The target is an AlpA family phage regulatory protein from Rhodobacterales.

Target sequence: MPHASTVWVSVDEIALRFGVSRNTVWRWSRTSENKFPNPVRLTPRVTRWRLADIERFEKALAGASSP

Starting nanobody, numbered sequentially along the chain: QVQLQESGGGLVQPGSSLRLSCAASGFPFEFFSMHWVRQAPGKGPEWVSIISADGEKTNYATSVKGRFSISRDNPSKTLYLQMNSLRPEDSAVYYCARSLFFFGSGSRYLEYVDYRGQGTQVTVSS

Modelled complex:
Amino acid sequence: MPHASTVWVSVDEIALRFGVSRNTVWRWSRTSENKFPNPVRLTPRVTRWRLADIERFEKALAGASSP
Amino acid sequence: QVQLQESGGGLVQPGSSLRLSCAASGFPFEFFSMHWVRQAPGKGPEWVSIISADGEKTNYATSVKGRFSISRDNPSKTLYLQMNSLRPEDSAVYYCARSLFFFGSGSRYLEYVDYRGQGTQVTVSS
Repeated sequence: MPHASTVWVSVDEIALRFGVSRNTVWRWSRTSENKFPNPVRLTPRVTRWRLADIERFEKALAGASSP
Repeated sequence: QVQLQESGGGLVQPGSSLRLSCAASGFPFEFFSMHWVRQAPGKGPEWVSIISADGEKTNYATSVKGRFSISRDNPSKTLYLQMNSLRPEDSAVYYCARSLFFFGSGSRYLEYVDYRGQGTQVTVSS
């Protein structure tokens, strides 16, 4: 059985992807109304997002916007 | 329904300024990069400018750099283009457009646009 692996992305990688500041990514994470994916605290000092959650969010944005 | 409504175009003399506005609705504006694209009669679309979702990064076509300024106001879901020192070659229909990411360069920005508005006419004539 192949093992599953999670691709983790940092706040900096998300910021680069959307062209926004790190502070904007953290603000998105705190604002429940926008449904931005919740991060995962991997250690007390390390917080990451699952790439799959980010991609799902992006597809939802594009799909909700289709004419 | 996604809507982008441009306004502020008009007929002006060379050297004049205009400010274009684009009212956005029907999508979460704050997550999208926004663009201005223009199209003169008989020509293909020309990318003009991009602004990132949070307004912190901008880029401009070489032909307008130093004369045009893009901005946005996320609370009011509005995109702007301040056009100074207008010239006859700036005459075009100006469209606002969105893309999900801050990707591209020059004409390649157009590849990532997934929606644009109806446009506003800018005419600069002597």

Every structure and effect described here comes from a computed prediction of the interface, not from measurement.

What happens when the nanobody takes two edits, Ser52 to Asp and Phe103 to Ile? Ser52, in CDR2, hydrogen-bonds to the backbone of target Gly19, while Phe103, in CDR3, grazes target Arg17.

Predicted affinity falls sharply, and the starting sequence remains the working design. The variant has no reliable pose, so contacts cannot show which edit is responsible.

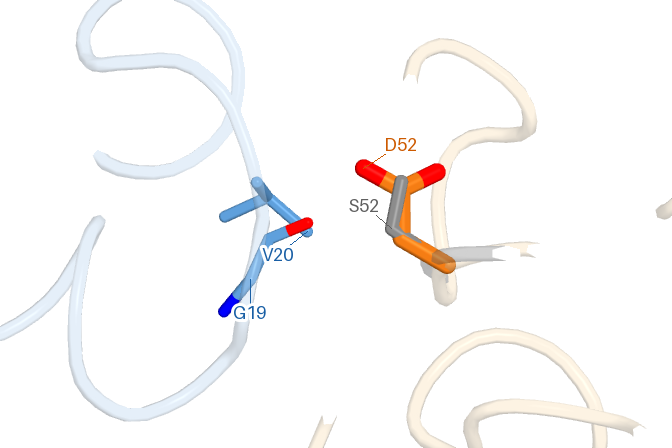
Ser52 to Asp near target Gly19 and Val20, with the old side chain gray, the new one orange and target residues blue. These views use one predicted model apiece and draw its polar contacts as dashes; the text counts only contacts that most of the models share.

How does the design fare with Lys57 to Arg and Phe101 to Tyr? Lys57 of CDR2 rests on target Gly19, and Phe101 of CDR3 lies against target Arg17 and Glu58.

It ranks better, and both edits enter the working design. Each position keeps its packing, and Tyr101 adds a hydrogen bond to target Glu58, though binder Ser52 loses its own. The new hydroxyl is a plausible source of the gain, but neither edit is tested alone.

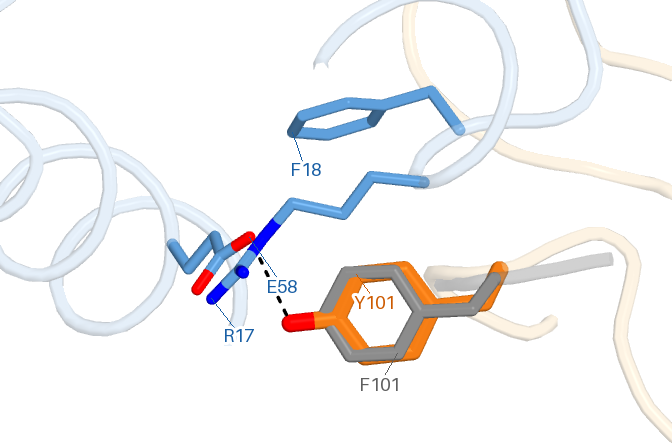
Phe101 to Tyr beside target Arg17, Phe18 and Glu58.

Binder Ser52 now only brushes target Gly19. What does Ser52 to Gly do?

Predicted affinity rises, and the edit is kept. Gly52 itself makes little contact, but binder Ala53 gains a backbone-to-backbone hydrogen bond with target Phe18 and packs against target Trp28. Binder Arg57 also bonds to the backbone of target Val20. Removing the side chain probably gives CDR2 the room or flexibility to settle closer.

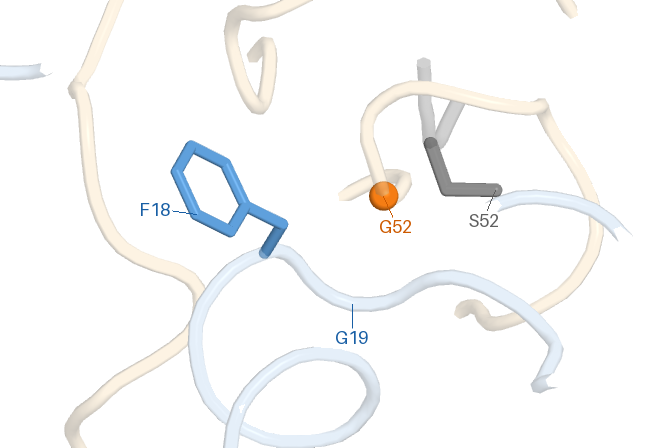
Ser52 to Gly beside target Phe18 and Gly19.

What follows from Phe31 to Lys with Tyr112 to Phe? Phe31, in CDR1, nestles among target Trp28, Asn34, Phe57 and Leu61, whereas Tyr112, in CDR3, makes no lasting contact.

The variant is expected to be a far weaker binder and is dropped. It cannot be placed confidently on the target. A charge in that largely hydrophobic patch is the likelier cause, although the trial does not separate the edits.

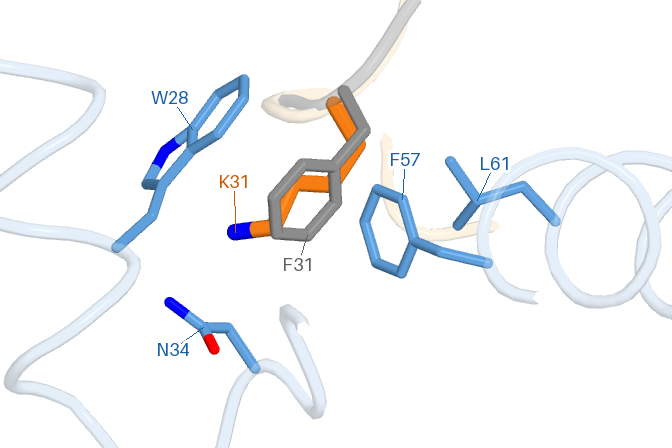
Phe31 to Lys among target Trp28, Asn34, Phe57 and Leu61.

Binder Ala53 bonds to target Phe18 and touches Trp28, while Leu100 of CDR3 leans on target Glu58 and Leu61. What comes of Ala53 to Thr plus Leu100 to Phe?

The pair is predicted to be very harmful and is set aside. No dependable pose emerges. Both replacements are bulkier, so crowding at either site is possible.

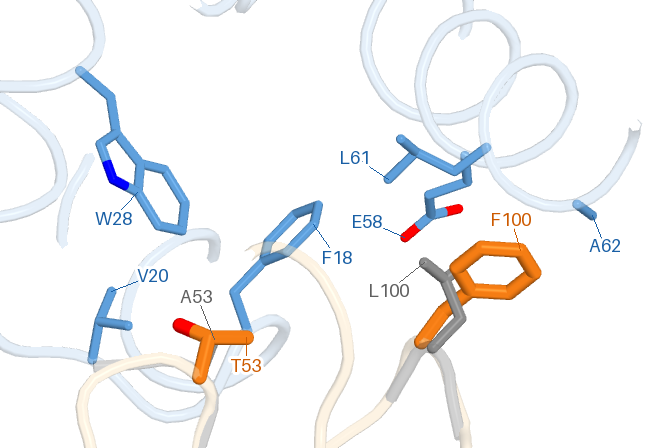
Leu100 to Phe and Ala53 to Thr, with target Phe18, Trp28, Glu58 and Leu61.

What is the effect of Arg98 to Met, at a CDR3 position that just reaches target Ala62?

Predicted affinity is lower, so Arg98 stays. Met98 and binder Phe32 both pack against target Ser65, and binder Pro28 meets target Ala64. These added contacts do not explain the loss; arginine may help through its charge or by supporting the loop.

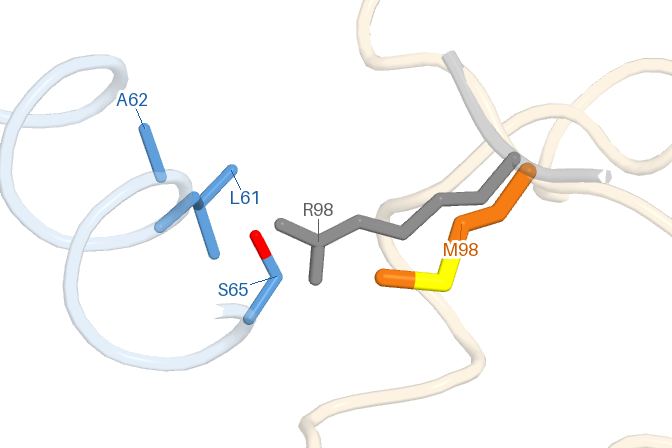
Arg98 to Met near target Leu61, Ala62 and Ser65.

In the working design, Phe32 of CDR1 sits against target Leu61, and Phe103 now packs against target Arg17. How do Phe32 to Ser and Phe103 to Ile fare together?

The variant ranks far worse and is discarded. Neither new residue holds a steady contact, although binder Leu100 picks up target Ala62. Lost aromatic packing probably accounts for the drop, with each ring's share unknown.

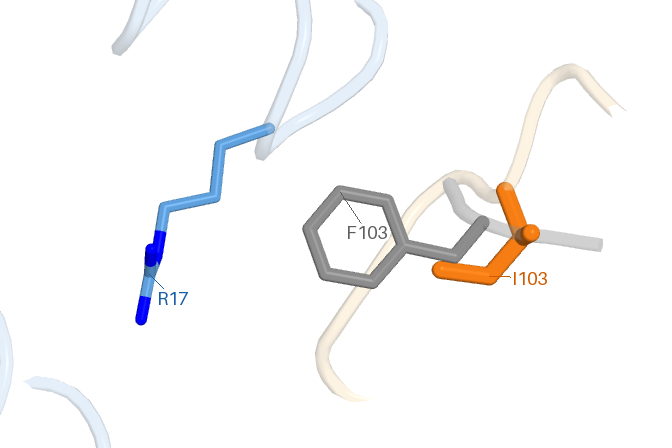
Phe103 to Ile beside target Arg17.

What if CDR1 takes Phe31 to Asn and Phe32 to Tyr? Both original rings touch target Leu61, and Phe31 also meets target Trp28, Asn34 and Phe57.

Predicted affinity falls steeply, and both phenylalanines stay. The variant's placement is uncertain. Small, polar asparagine seems a poor match for the hydrophobic patch, though the hydroxyl of Tyr32 could also contribute.

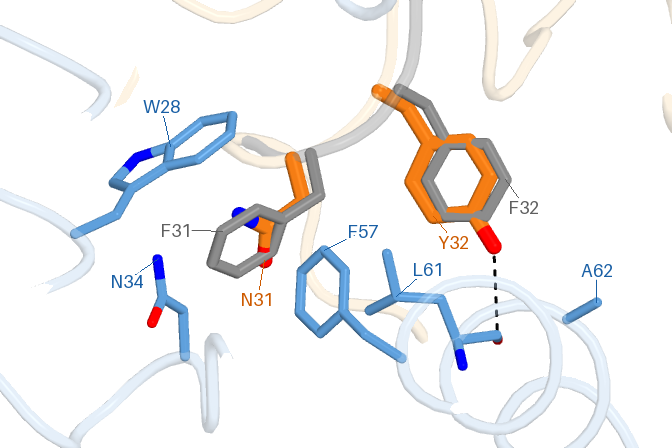
Phe31 to Asn and Phe32 to Tyr, with target Trp28, Asn34, Phe57 and Leu61.

How does Phe31 to Met alone compare, given the ring's contacts with target Trp28, Asn34, Phe57 and Leu61?

This edit is predicted to be harmful and is not kept. Met31 reaches the same residues, so the difference presumably lies in how well it fits. A flat, rigid ring may suit the target's aromatic side chains better than a flexible chain does.

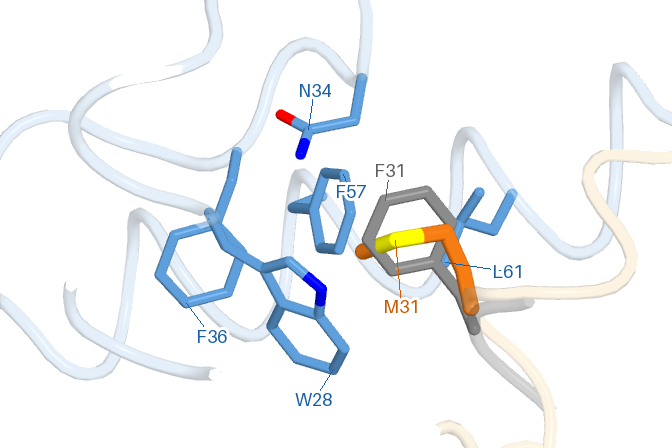
Phe31 to Met among target Trp28, Asn34, Phe36, Phe57 and Leu61.

Binder Gly52 skims target Phe18 and Gly19, and binder Phe103 rests on target Arg17. What results from Gly52 to Ser with Phe103 to Gly?

A weaker binder is expected, and the working design stands. Gly103 loses touch with the target, binder Ala53 gives up its backbone bond and its packing, and binder Asp54 loses a hydrogen bond to target Ser21. The CDR2 losses fit the idea that serine holds this loop away, though the missing ring may matter too.

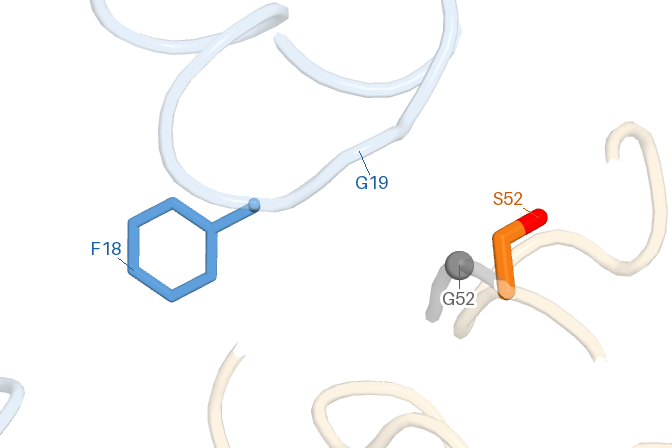
Gly52 to Ser beside target Phe18 and Gly19.

What about Pro28 to Met with Tyr101 to Arg? Pro28, in CDR1, touches target Leu61, while Tyr101 packs against target Arg17 and Glu58 and hydrogen-bonds to the latter.

Predicted affinity is higher, and this becomes the working design. Met28 spans target Leu61 and Asn34. Arg101 forms a salt bridge with target Glu58, despite lying against the like-charged target Arg17, and binder Phe103 no longer packs there. The salt bridge, the wider reach of methionine, or both appear to outweigh those costs.

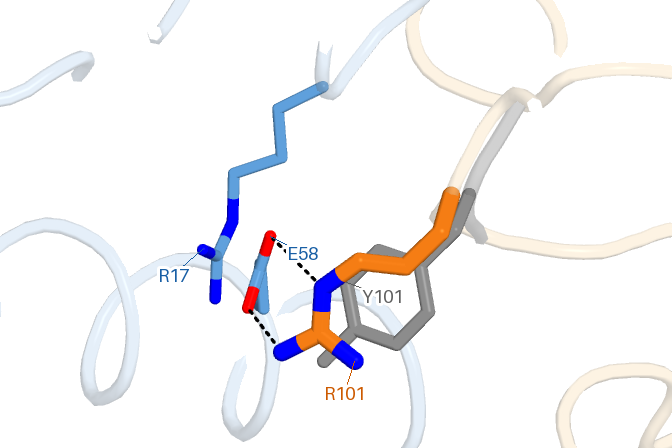
Tyr101 to Arg with target Arg17 and Glu58.

Where do Gly52 to Ser and Arg101 to Tyr lead? Gly52 lightly touches target Phe18 and Gly19, and Arg101 pairs with target Glu58 beside Arg17.

The variant ranks worse, so neither edit is kept. Tyr101 makes a hydrogen bond in place of the salt bridge, while binder Ala53 and Asp54 lose the same contacts as in the previous serine trial. That repetition points to Ser52 disturbing CDR2, and leaves the merit of arginine over tyrosine unsettled.

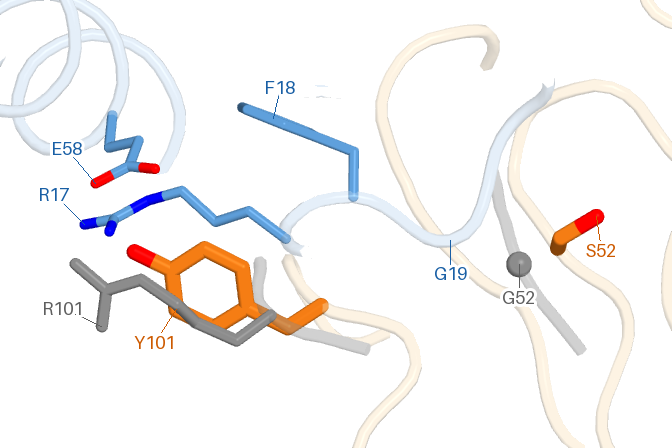
Arg101 to Tyr and Gly52 to Ser, with target Arg17, Phe18, Gly19 and Glu58.

Ser33 of CDR1 hardly reaches target Phe18, while binder Arg101 engages target Arg17 and Glu58. What do Ser33 to Pro and Arg101 to Leu bring?

Predicted affinity falls, and the edits are dropped. Pro33 packs against target Phe18 and Leu101 against target Arg17, but the salt bridge is gone, and binder Leu100 comes away from target Glu58 and Leu61. The new packing apparently cannot repay those losses along the target helix.

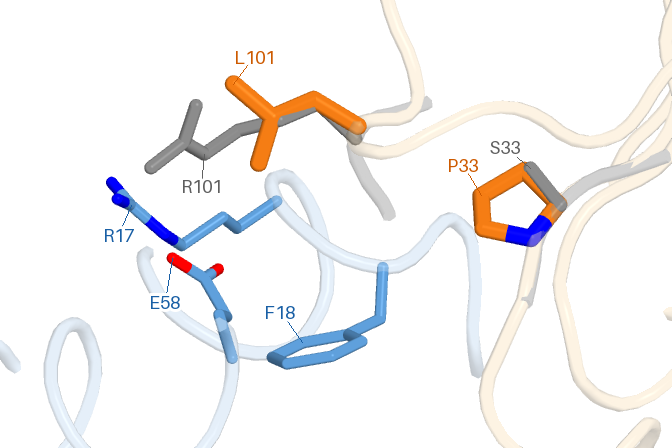
Arg101 to Leu and Ser33 to Pro, with target Arg17, Phe18 and Glu58.

How does the binder respond to Phe31 to Ser and Phe32 to Pro? Between them, these rings cover target Trp28, Asn34, Phe57 and Leu61.

Its predicted affinity is far lower, and the working design is unchanged. No trustworthy pose is found. Removing both rings probably strips away important hydrophobic contact, and proline may also distort CDR1.

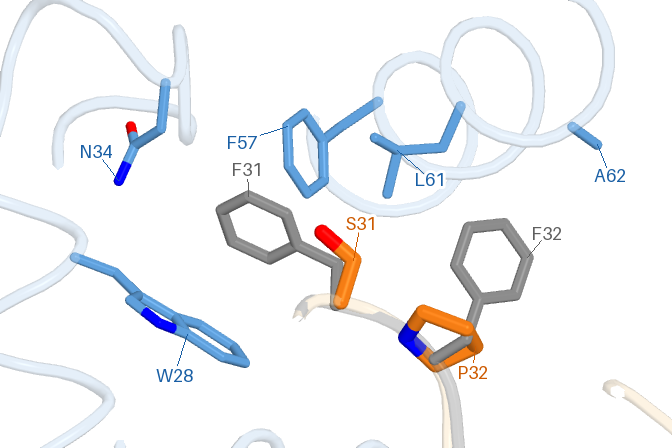
Phe31 to Ser and Phe32 to Pro, overlaid on the working design's pose near target Trp28, Phe57 and Leu61.

What happens in CDR3 with Arg98 to Leu and Phe102 to Met? Arg98 grazes target Ala62, while Phe102 lies on target Phe18 and Gly19 and shares a backbone hydrogen bond with target Arg17.

The result ranks far worse and is rejected. Its binding pose is unresolved. The ring may hold the backbone in position for that bond, but replacing Arg98 was unfavorable earlier, so either edit could be at fault.

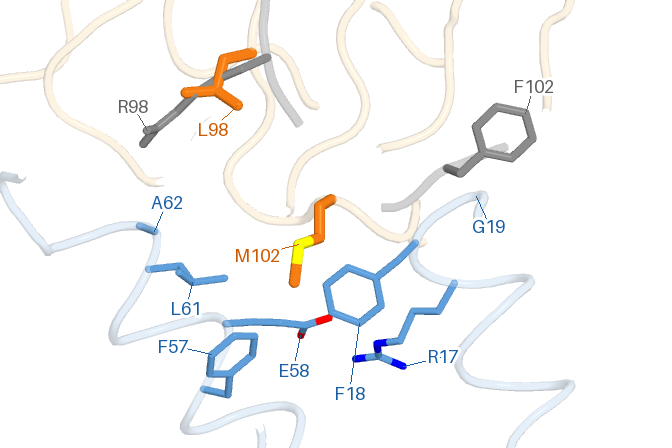
Phe102 to Met and Arg98 to Leu, overlaid on the working design's pose near target Arg17, Phe18, Gly19 and Ala62.

Binder Ser33 brushes target Phe18, and binder Leu100 sits against target Glu58 and Leu61. What is the effect of Ser33 to Phe with Leu100 to Arg?

The combination is predicted to be harmful and is not adopted. Phe33 covers target Arg17, Phe18 and Gly19, while Arg100 keeps target Glu58 but loses Leu61. Binder Arg101 stops packing against target Arg17, and binder Phe102 loses its backbone bond and its contact with target Gly19. The new ring may compete with CDR3 for the same surface.

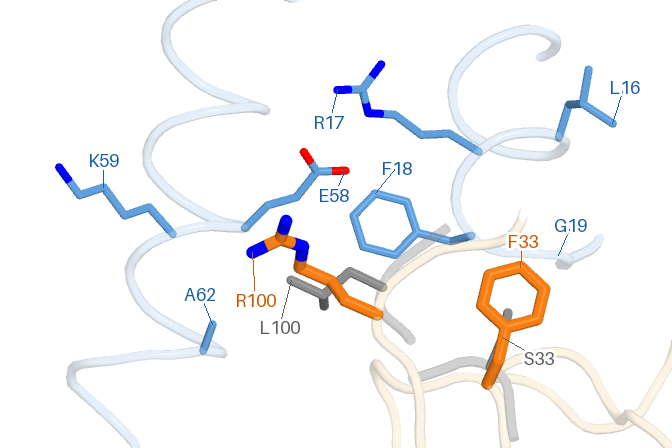
Leu100 to Arg and Ser33 to Phe, with target Arg17, Phe18, Gly19 and Glu58.

The best design overall carries Pro28 to Met, Ser52 to Gly, Lys57 to Arg and Phe101 to Arg. It ranks far better than the start, and its interface is predicted with confidence.

Final sequence: QVQLQESGGGLVQPGSSLRLSCAASGFMFEFFSMHWVRQAPGKGPEWVSIIGADGERTNYATSVKGRFSISRDNPSKTLYLQMNSLRPEDSAVYYCARSLRFFGSGSRYLEYVDYRGQGTQVTVSS

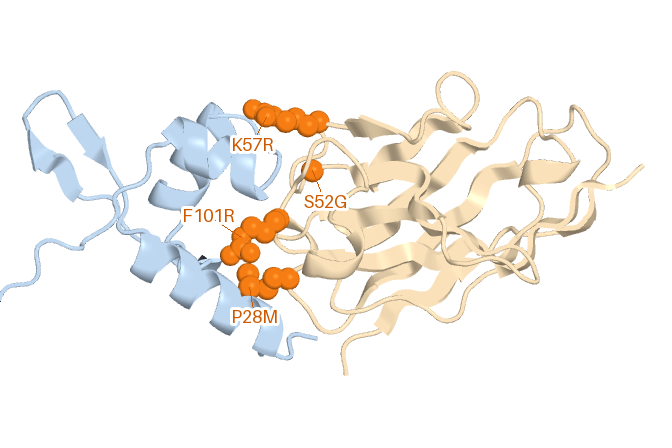
The final complex, with the target pale blue, the binder pale orange and side chains that differ from the start as orange spheres.

The predictions favor a binder with an aromatic CDR1: Phe31 against target Trp28, Asn34, Phe57 and Leu61, with binder Phe32 and the hydrophobic Met28 also covering target Leu61. In CDR2 they favor Gly52, which seems to let Ala53 bond to the backbone of target Phe18, while binder Asp54 hydrogen-bonds to target Ser21 and Thr24 and binder Arg57 rests on target Gly19. In CDR3 they favor Leu100 against target Leu61, an arginine or tyrosine at 101 to engage target Glu58, and Phe102 on target Phe18 and Gly19.

They disfavor replacing Phe31, restoring a side chain at 52, or exchanging Arg98 for a hydrophobic residue, despite its slight contact. On the less certain evidence of paired edits, they also discourage removing the rings at binder positions 32, 102 and 103, or adding bulk at 33, 53 and 100.